The target is a putative 4-hydroxy-4-methyl-2-oxoglutarate aldolase from Alphaproteobacteria.

Target sequence: MALTVHNPPDAHLTAEEVSAWRAIPTAVISDELNRACTMDAAIKPMVAGTTMSGQAMTVCVMVGDNAPLHYAVAMARPGTILVVDARGHENTAVWGGILTAAAVAARLGGVIIDGAVRDVAEIRESGLPVYARAVVPNGPHKGFGGTINGPVSCAGAAVNPGDLIVGDDDGIVVIRPEDRDGLMAGCKKRIAKEEDILRQIAAGKTTVELQGLPAPEDFA

Starting binder sequence: GKKRQVLEVDATMPKEEAEEWMKKVLKVFIQMYAEEFDLDPEELKKVKLKIEEERKGNKSRWRLELTN

The two are predicted to dock like this:
Amino acid sequence: MALTVHNPPDAHLTAEEVSAWRAIPTAVISDELNRACTMDAAIKPMVAGTTMSGQAMTVCVMVGDNAPLHYAVAMARPGTILVVDARGHENTAVWGGILTAAAVAARLGGVIIDGAVRDVAEIRESGLPVYARAVVPNGPHKGFGGTINGPVSCAGAAVNPGDLIVGDDDGIVVIRPEDRDGLMAGCKKRIAKEEDILRQIAAGKTTVELQGLPAPEDFA
Amino acid sequence: GKKRQVLEVDATMPKEEAEEWMKKVLKVFIQMYAEEFDLDPEELKKVKLKIEEERKGNKSRWRLELTN
Repeated sequence: MALTVHNPPDAHLTAEEVSAWRAIPTAVISDELNRACTMDAAIKPMVAGTTMSGQAMTVCVMVGDNAPLHYAVAMARPGTILVVDARGHENTAVWGGILTAAAVAARLGGVIIDGAVRDVAEIRESGLPVYARAVVPNGPHKGFGGTINGPVSCAGAAVNPGDLIVGDDDGIVVIRPEDRDGLMAGCKKRIAKEEDILRQIAAGKTTVELQGLPAPEDFA
Repeated sequence: GKKRQVLEVDATMPKEEAEEWMKKVLKVFIQMYAEEFDLDPEELKKVKLKIEEERKGNKSRWRLELTN
């Protein structure tokens, strides 16, 4: 087996900075980033109703191989989001219950597999955020090798080690360091505007009225 | 016959960081070897480890070999 390891970036966000992003809906972030830097729609959480945020550790594996993931989990810092390019392959699970238990023990913030997972019941019971393209019972082989902390294309998004990852039930957004300036403030303004709109709807206003569209009777 | 596995690792990082990294990698390699061959603790004590290292600047290459 051949394993290539790159040095991770030195720039780390504080736990407080990372945690603040977990409260921001991915849809809001996507709107603020003009709908760039999202993963494919097929990437969905195995555990509904949870959120995650953290800095990426990238892993690239060969089709049907998961050996590099064992090393990545052993080396990850607490709070890390594993971002795994498993080549989008849906017929071999590269992640399952054993790696989930190891990731929980290592206090990972979550895992994204552009590929397949198994042992969904164990994943659900763990509370670990795990996102995947597919679920299949077929297990992996070991010994092909791969990379850790290289750049990847994961589920249609370019991800570098250290990029900020935010996930919820809608999917995954990747936030690059150069895109972070002013982004949190913009997201908070959008949330506040949306909350005000929702209050007006609850008070009886229609979206037609709130958007200033012509009333239906004006089309007579 | 003998149960033999080889792991080749390429790393680009300063020497001290690379050595810390390799200690963690070696631990995982031994654990995976024991699981692959269903070794108990007494059998694991009999496993032989061979390490070869080549370093040029910030690039290190290790070849780790386990044999039982």

Every structure and every effect on binding that we discuss is a computed prediction, and none has been measured.

## Design 1: Val9Phe and Val28Asp

We begin with Val9Phe, in the binder's first strand, and Val28Asp, in its first helix. Val9 only grazes the target's Leu3, while Val28 rests against the target's His70 and Tyr71.

Put simply, the pair is predicted to make this binder stick less tightly. No reliable bound structure emerges. Pressing a charge against those rings may be costly, but the bulky phenylalanine could also contribute. We keep the starting binder.

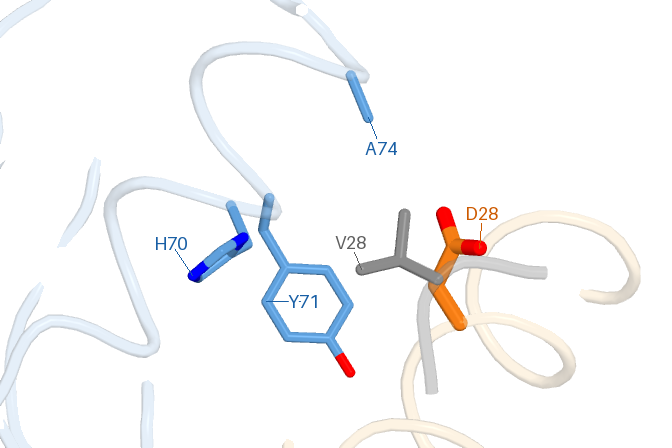
Val28Asp beside the target's His70, Tyr71 and Ala74, with the old side chain gray, the new one orange and target residues blue. These views use one predicted model apiece and draw its polar contacts as dashes; a bond that most other predictions lack is treated as absent in the text.

## Design 2: Pro14Thr and Trp21Gln

Pro14, in a binder loop, brushes the target's Asn7. Trp21, on the helix, lies against the target's Val5 and Met75.

It would seem that Pro14Thr with Trp21Gln leaves predicted affinity lower, and the binder's placement becomes uncertain. Glutamine probably covers those nonpolar residues poorly, though losing proline might also loosen the loop. Neither change stays.

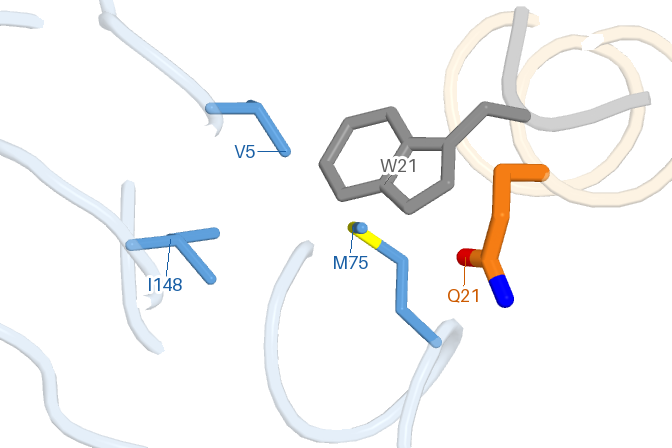
Trp21Gln near the target's Val5, Met75 and Ile148.

## Design 3: Glu8Pro and Trp21Ala

Here Glu8Pro and Trp21Ala are examined. The binder's Glu8 forms backbone hydrogen bonds with the target's Met1 and Leu3, pairing strand with strand, and Trp21 covers the target's Val5 and Met75.

Predicted binding is greatly diminished, with no dependable arrangement of the complex. Proline lacks the backbone hydrogen that strand pairing uses, and alanine removes a large ring. Either could explain the result, and we keep neither.

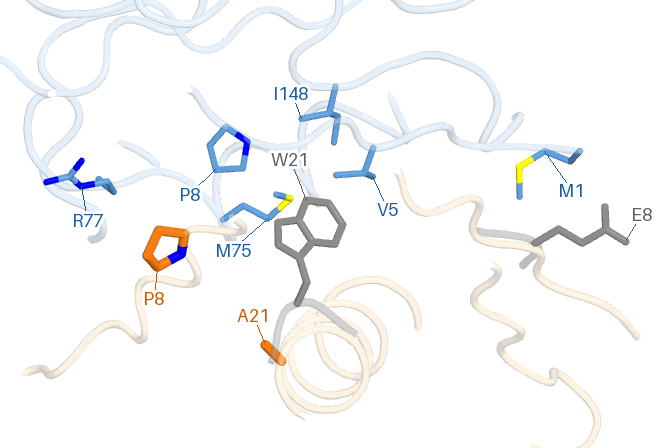
Trp21Ala and Glu8Pro, with target residues including Met1, Val5, Pro8 and Met75.

## Design 4: Leu7Glu and Val28Ile

Leu7 reaches from the binder's strand to the target's Tyr71, and Val28 meets that same ring and His70 from the helix.

Put simply, Leu7Glu with Val28Ile is expected to make the binder stick far less tightly. We get no trustworthy structure. Putting a charge in place of leucine looks the more disruptive change, but we cannot rule out crowding by isoleucine. Both are dropped.

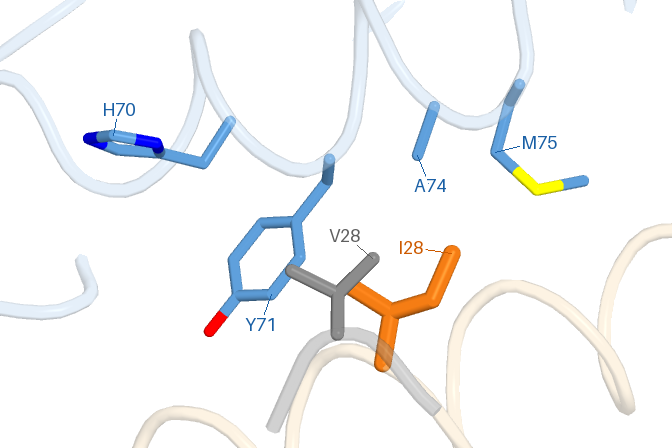
Val28Ile among the target's His70, Tyr71, Ala74 and Met75.

## Design 5: Val28Gln

Now we have Val28Gln alone, again replacing the binder's contact with the target's His70 and Tyr71.

Computed affinity comes out lower, and the binder finds no convincing position. This time we can assign the loss to one change. The site seems to prefer a compact nonpolar side chain, which also fits the aspartate result. The starting binder remains the best design so far.

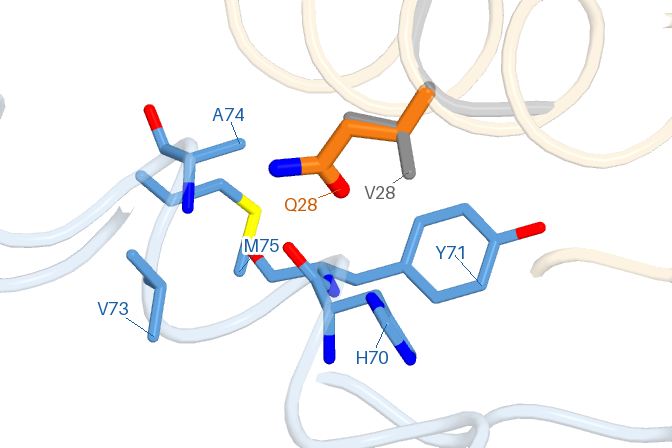
Val28Gln laid onto the earlier design's pose, near the target's His70, Tyr71 and Ala74.

## Design 6: Asp10Thr and Asp40Thr

Here we examine Asp10Thr and Asp40Thr. The binder's Asp10 pairs through its backbone with the target's Leu3 and Val5. Asp40, in a loop, has no lasting contact with the target.

Modelled binding is enhanced. Thr10 pairs with the target's Val5 and Asn7, so the strands have slid by two residues, and it both touches and hydrogen-bonds to the target's His6. The binder's Glu8 gains contact with the target's Thr4, while Leu7 leaves the target's Tyr71.

Threonine suits strands better than aspartate does, and Thr40 stays clear of the target. That points toward position 10, although neither change is tested alone. Both go into the new best design so far.

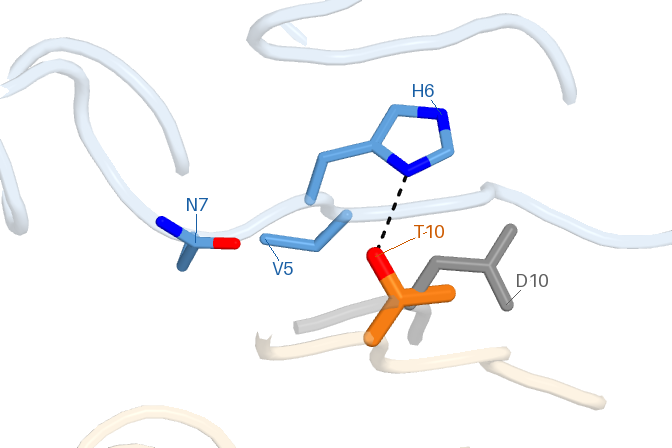
Asp10Thr beside the target's Val5, His6 and Asn7, with the old binder laid onto the new pose.

## Design 7: Glu8Pro and Trp21Ala

We return to Glu8Pro and Trp21Ala in this new setting. The binder's Glu8 now pairs with the target's Leu3 and Val5 and touches Thr4, while Trp21 lies along target residues Val5 to Pro8.

Put simply, the prediction is a much weaker grip, again without a credible complex. Strand pairing, the large ring, or both appear to matter in either alignment. We discard the pair.

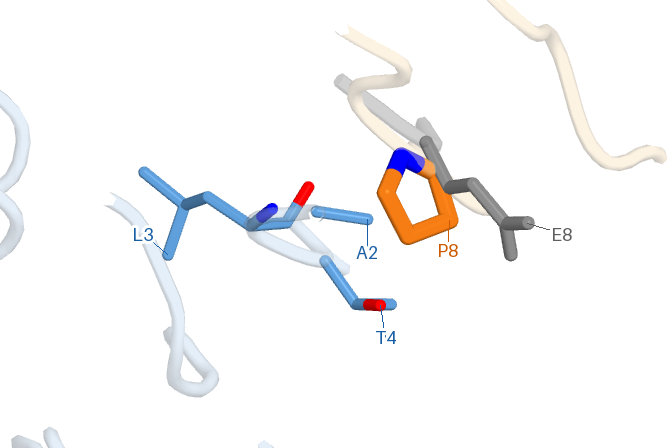
Glu8Pro laid onto the earlier design's pose, beside the target's Ala2, Leu3 and Thr4.

## Design 8: Gln5Ile and Thr10Asn

Both changes fall on the binder's strand. Gln5 touches the target's Phe144, and Thr10 engages the target's Val5, His6 and Asn7.

It would seem that Gln5Ile with Thr10Asn lowers predicted affinity. Yet both new residues keep the old contacts, so those do not explain the loss. Asparagine, like aspartate, may suit the strand less well than threonine. Gln5 and Thr10 stay.

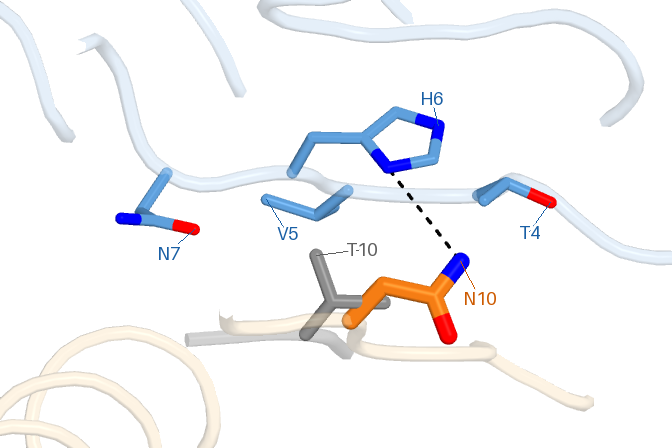
Thr10Asn alongside the target's Thr4, Val5, His6 and Asn7.

## Design 9: Gln5Glu and Met13Phe

Consider Gln5Glu and Met13Phe. The binder's Gln5 leans on the target's Phe144, and Met13, in the loop after the strand, on the target's Asn7.

Computed binding is diminished. Phe13 still reaches Asn7, but Glu5 has no persistent partner. The binder's Leu7, Glu8 and Thr10 also lose their packing against the target's Val5, Thr4 and His6, respectively. The new charge or the rigid ring may unsettle the strand, and we carry neither forward.

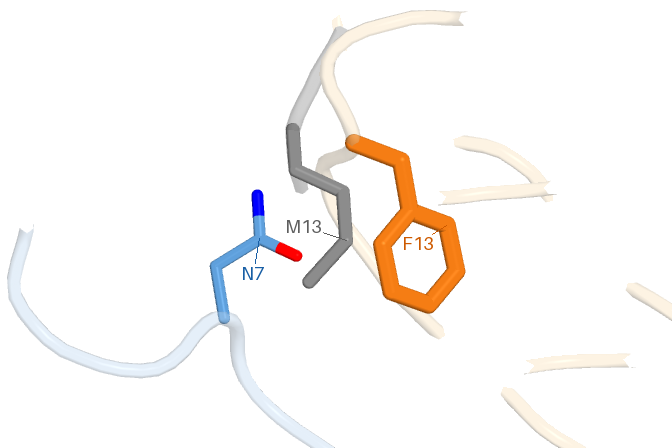
Met13Phe by the target's Asn7, with the old binder laid onto the new pose.

## Design 10: Val6Asp and Glu36Lys

The binder's Val6 touches the target's Ala2 and pairs with its Leu3. On the helix, Glu36 forms a salt bridge with the target's Lys142.

Put simply, with Val6Asp and Glu36Lys the binder is predicted to stick about as before. Asp6 merely skims the target's Met1, Lys36 loses the bridge, and Leu7 leaves the target's Val5. Meanwhile, the binder's Glu8 gains a hydrogen bond to the target's Thr4. Perhaps that compensates, or the lost contacts contribute little. The best design so far is unchanged.

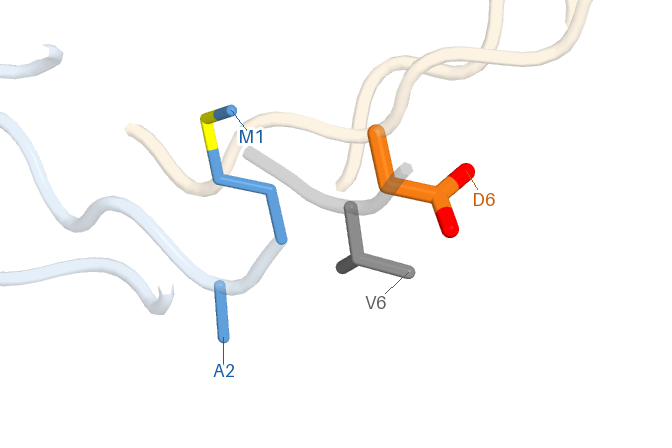
Val6Asp next to the target's Met1 and Ala2.

## Design 11: Thr12Ile

Thr12, at the end of the binder's strand, makes a backbone hydrogen bond to the target's Asn7.

It would seem that Thr12Ile leaves predicted affinity higher. The binder shifts, and Ile12 sits against the target's Thr4 while pairing with Val5 and Asn7. The binder's Glu8 leaves Thr4 and pairs with the target's Met1 again, as in the original alignment. Leu7 trades the target's Leu3 and Val5 for Met1 and Tyr71.

Isoleucine keeps threonine's strand-friendly branching and adds nonpolar surface, which may favor this arrangement. We carry it forward.

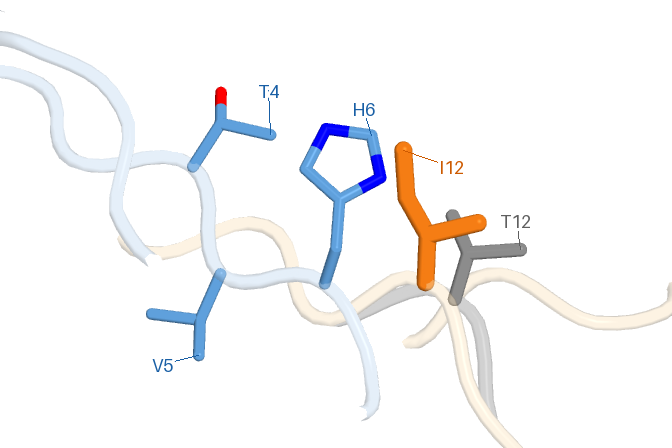
Thr12Ile near the target's Thr4, Val5 and His6, with the old binder laid onto the new pose.

## Design 12: Val9Ile and Met13Leu

Here Val9Ile and Met13Leu are examined. The binder's Val9 lightly touches the target's Leu3 and Val5, while Met13 stretches along the target's Val5, His6 and Asn7.

Predicted binding is diminished. Ile9 only grazes Leu3, Leu13 retains just Asn7, and the binder's Ile12 loses the target's Thr4. Flexible, unbranched methionine may follow this surface better than leucine or phenylalanine, though each comes with a second change. We keep Val9 and Met13.

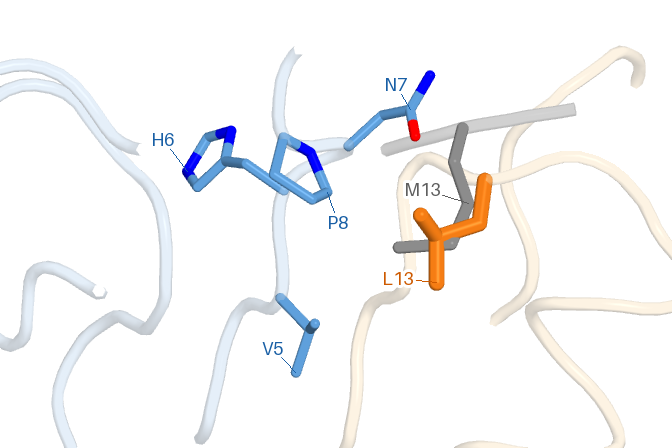
Met13Leu beside the target's Val5, His6, Asn7 and Pro8.

## Design 13: Glu8Gln and Val25Ile

The binder's Glu8 pairs with the target's Met1 and Leu3 and touches Ala2. Val25, on the helix, contacts the target's Tyr71 and Met75.

Put simply, Glu8Gln with Val25Ile is predicted to make the binder stick more tightly. Both residues keep their partners, while the binder's Leu7 adds the target's Leu3 and Thr10 adds the target's Thr4. Isoleucine may fill the nonpolar patch more fully, and glutamine removes a charge while preserving strand pairing. We cannot divide the credit, and both join the best design so far.

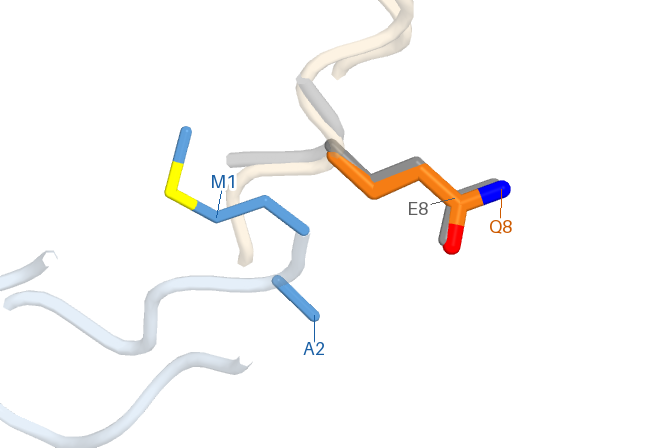
Glu8Gln beside the target's Met1 and Ala2.

## Design 14: Ala11Gln and Met32Glu

Ala11, on the binder's strand, brushes the target's Val5. Met32, on the helix, lies against the target's His70 and Tyr71.

With Ala11Gln and Met32Glu, modelled affinity appears lower. Gln11 remains a marginal contact, and Glu32 keeps His70 and forms a salt bridge with the target's Lys142, but gives up Tyr71. The binder's Ile12 gains pairing with the target's Asn7 and loses Thr4, while the binder's Glu17 nears the like-charged target Asp10. The new bridge probably cannot repay the lost packing and added repulsion. We drop both changes.

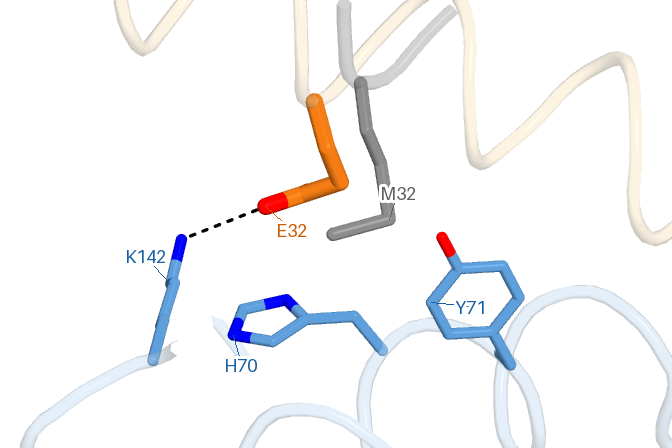
Met32Glu near the target's His70, Tyr71 and Lys142.

## Design 15: Glu17Gln

Here we examine Glu17Gln, early in the binder's helix, where glutamate touches the target's Asn7.

Predicted binding is essentially unaffected. Gln17 keeps that contact, the binder's Ile12 gains pairing with the target's Asn7, and Trp21 reaches the target's Met57. The charge here seems to matter little, and we retain Glu17.

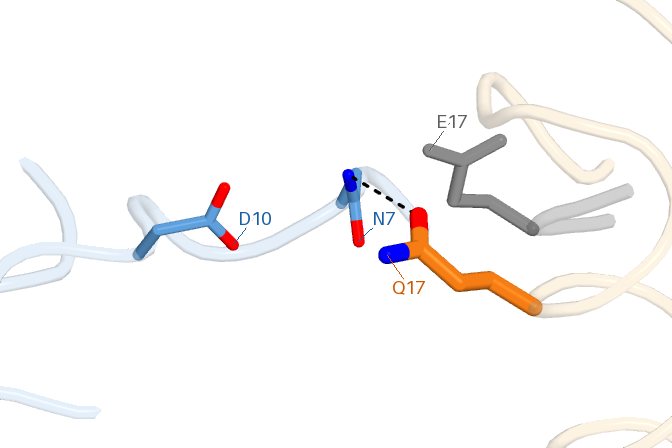
Glu17Gln near the target's Asn7 and Asp10.

## What this target wants

The best design overall is design 13, carrying Glu8Gln, Asp10Thr, Thr12Ile, Val25Ile and Asp40Thr. Its interface is modelled with confidence, and its predicted binding is far better than the starting binder's.

Final binder sequence: GKKRQVLQVTAIMPKEEAEEWMKKILKVFIQMYAEEFDLTPEELKKVKLKIEEERKGNKSRWRLELTN

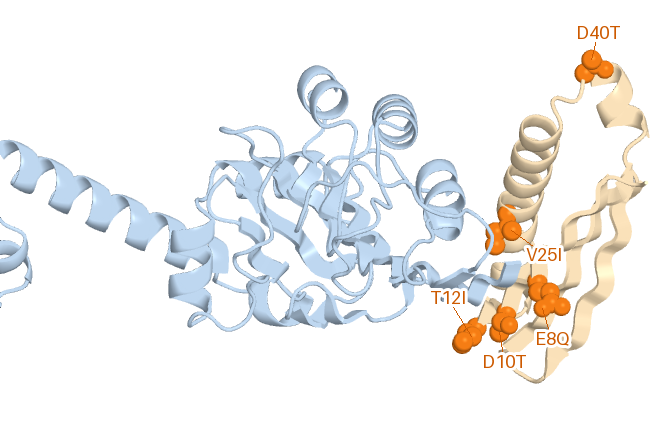
The whole final complex, with the target pale blue, the binder pale orange and side chains that differ from the start as orange spheres.

The predictions favor a binder strand that pairs with the target's first residues through positions 8, 10 and 12. Glutamine works at 8, and branched, strand-forming side chains suit the others: threonine at 10 and isoleucine at 12, the one gain traced to a single change. Just beyond, flexible Met13 follows the target's Val5 to Asn7.

They also favor nonpolar cover around the target's Tyr71, supplied by the binder's Leu7, Ile25, Val28, Phe29 and Met32, with the large ring of Trp21 spanning the target's Val5, Pro8 and Met75. Salt bridges to the target's Lys142 bring no evident advantage.

The clearest thing to avoid is a polar side chain at binder position 28. On the evidence of paired changes, the predictions also argue against a charge at 7 or 32, proline at 8, replacing Met13, and shrinking Trp21.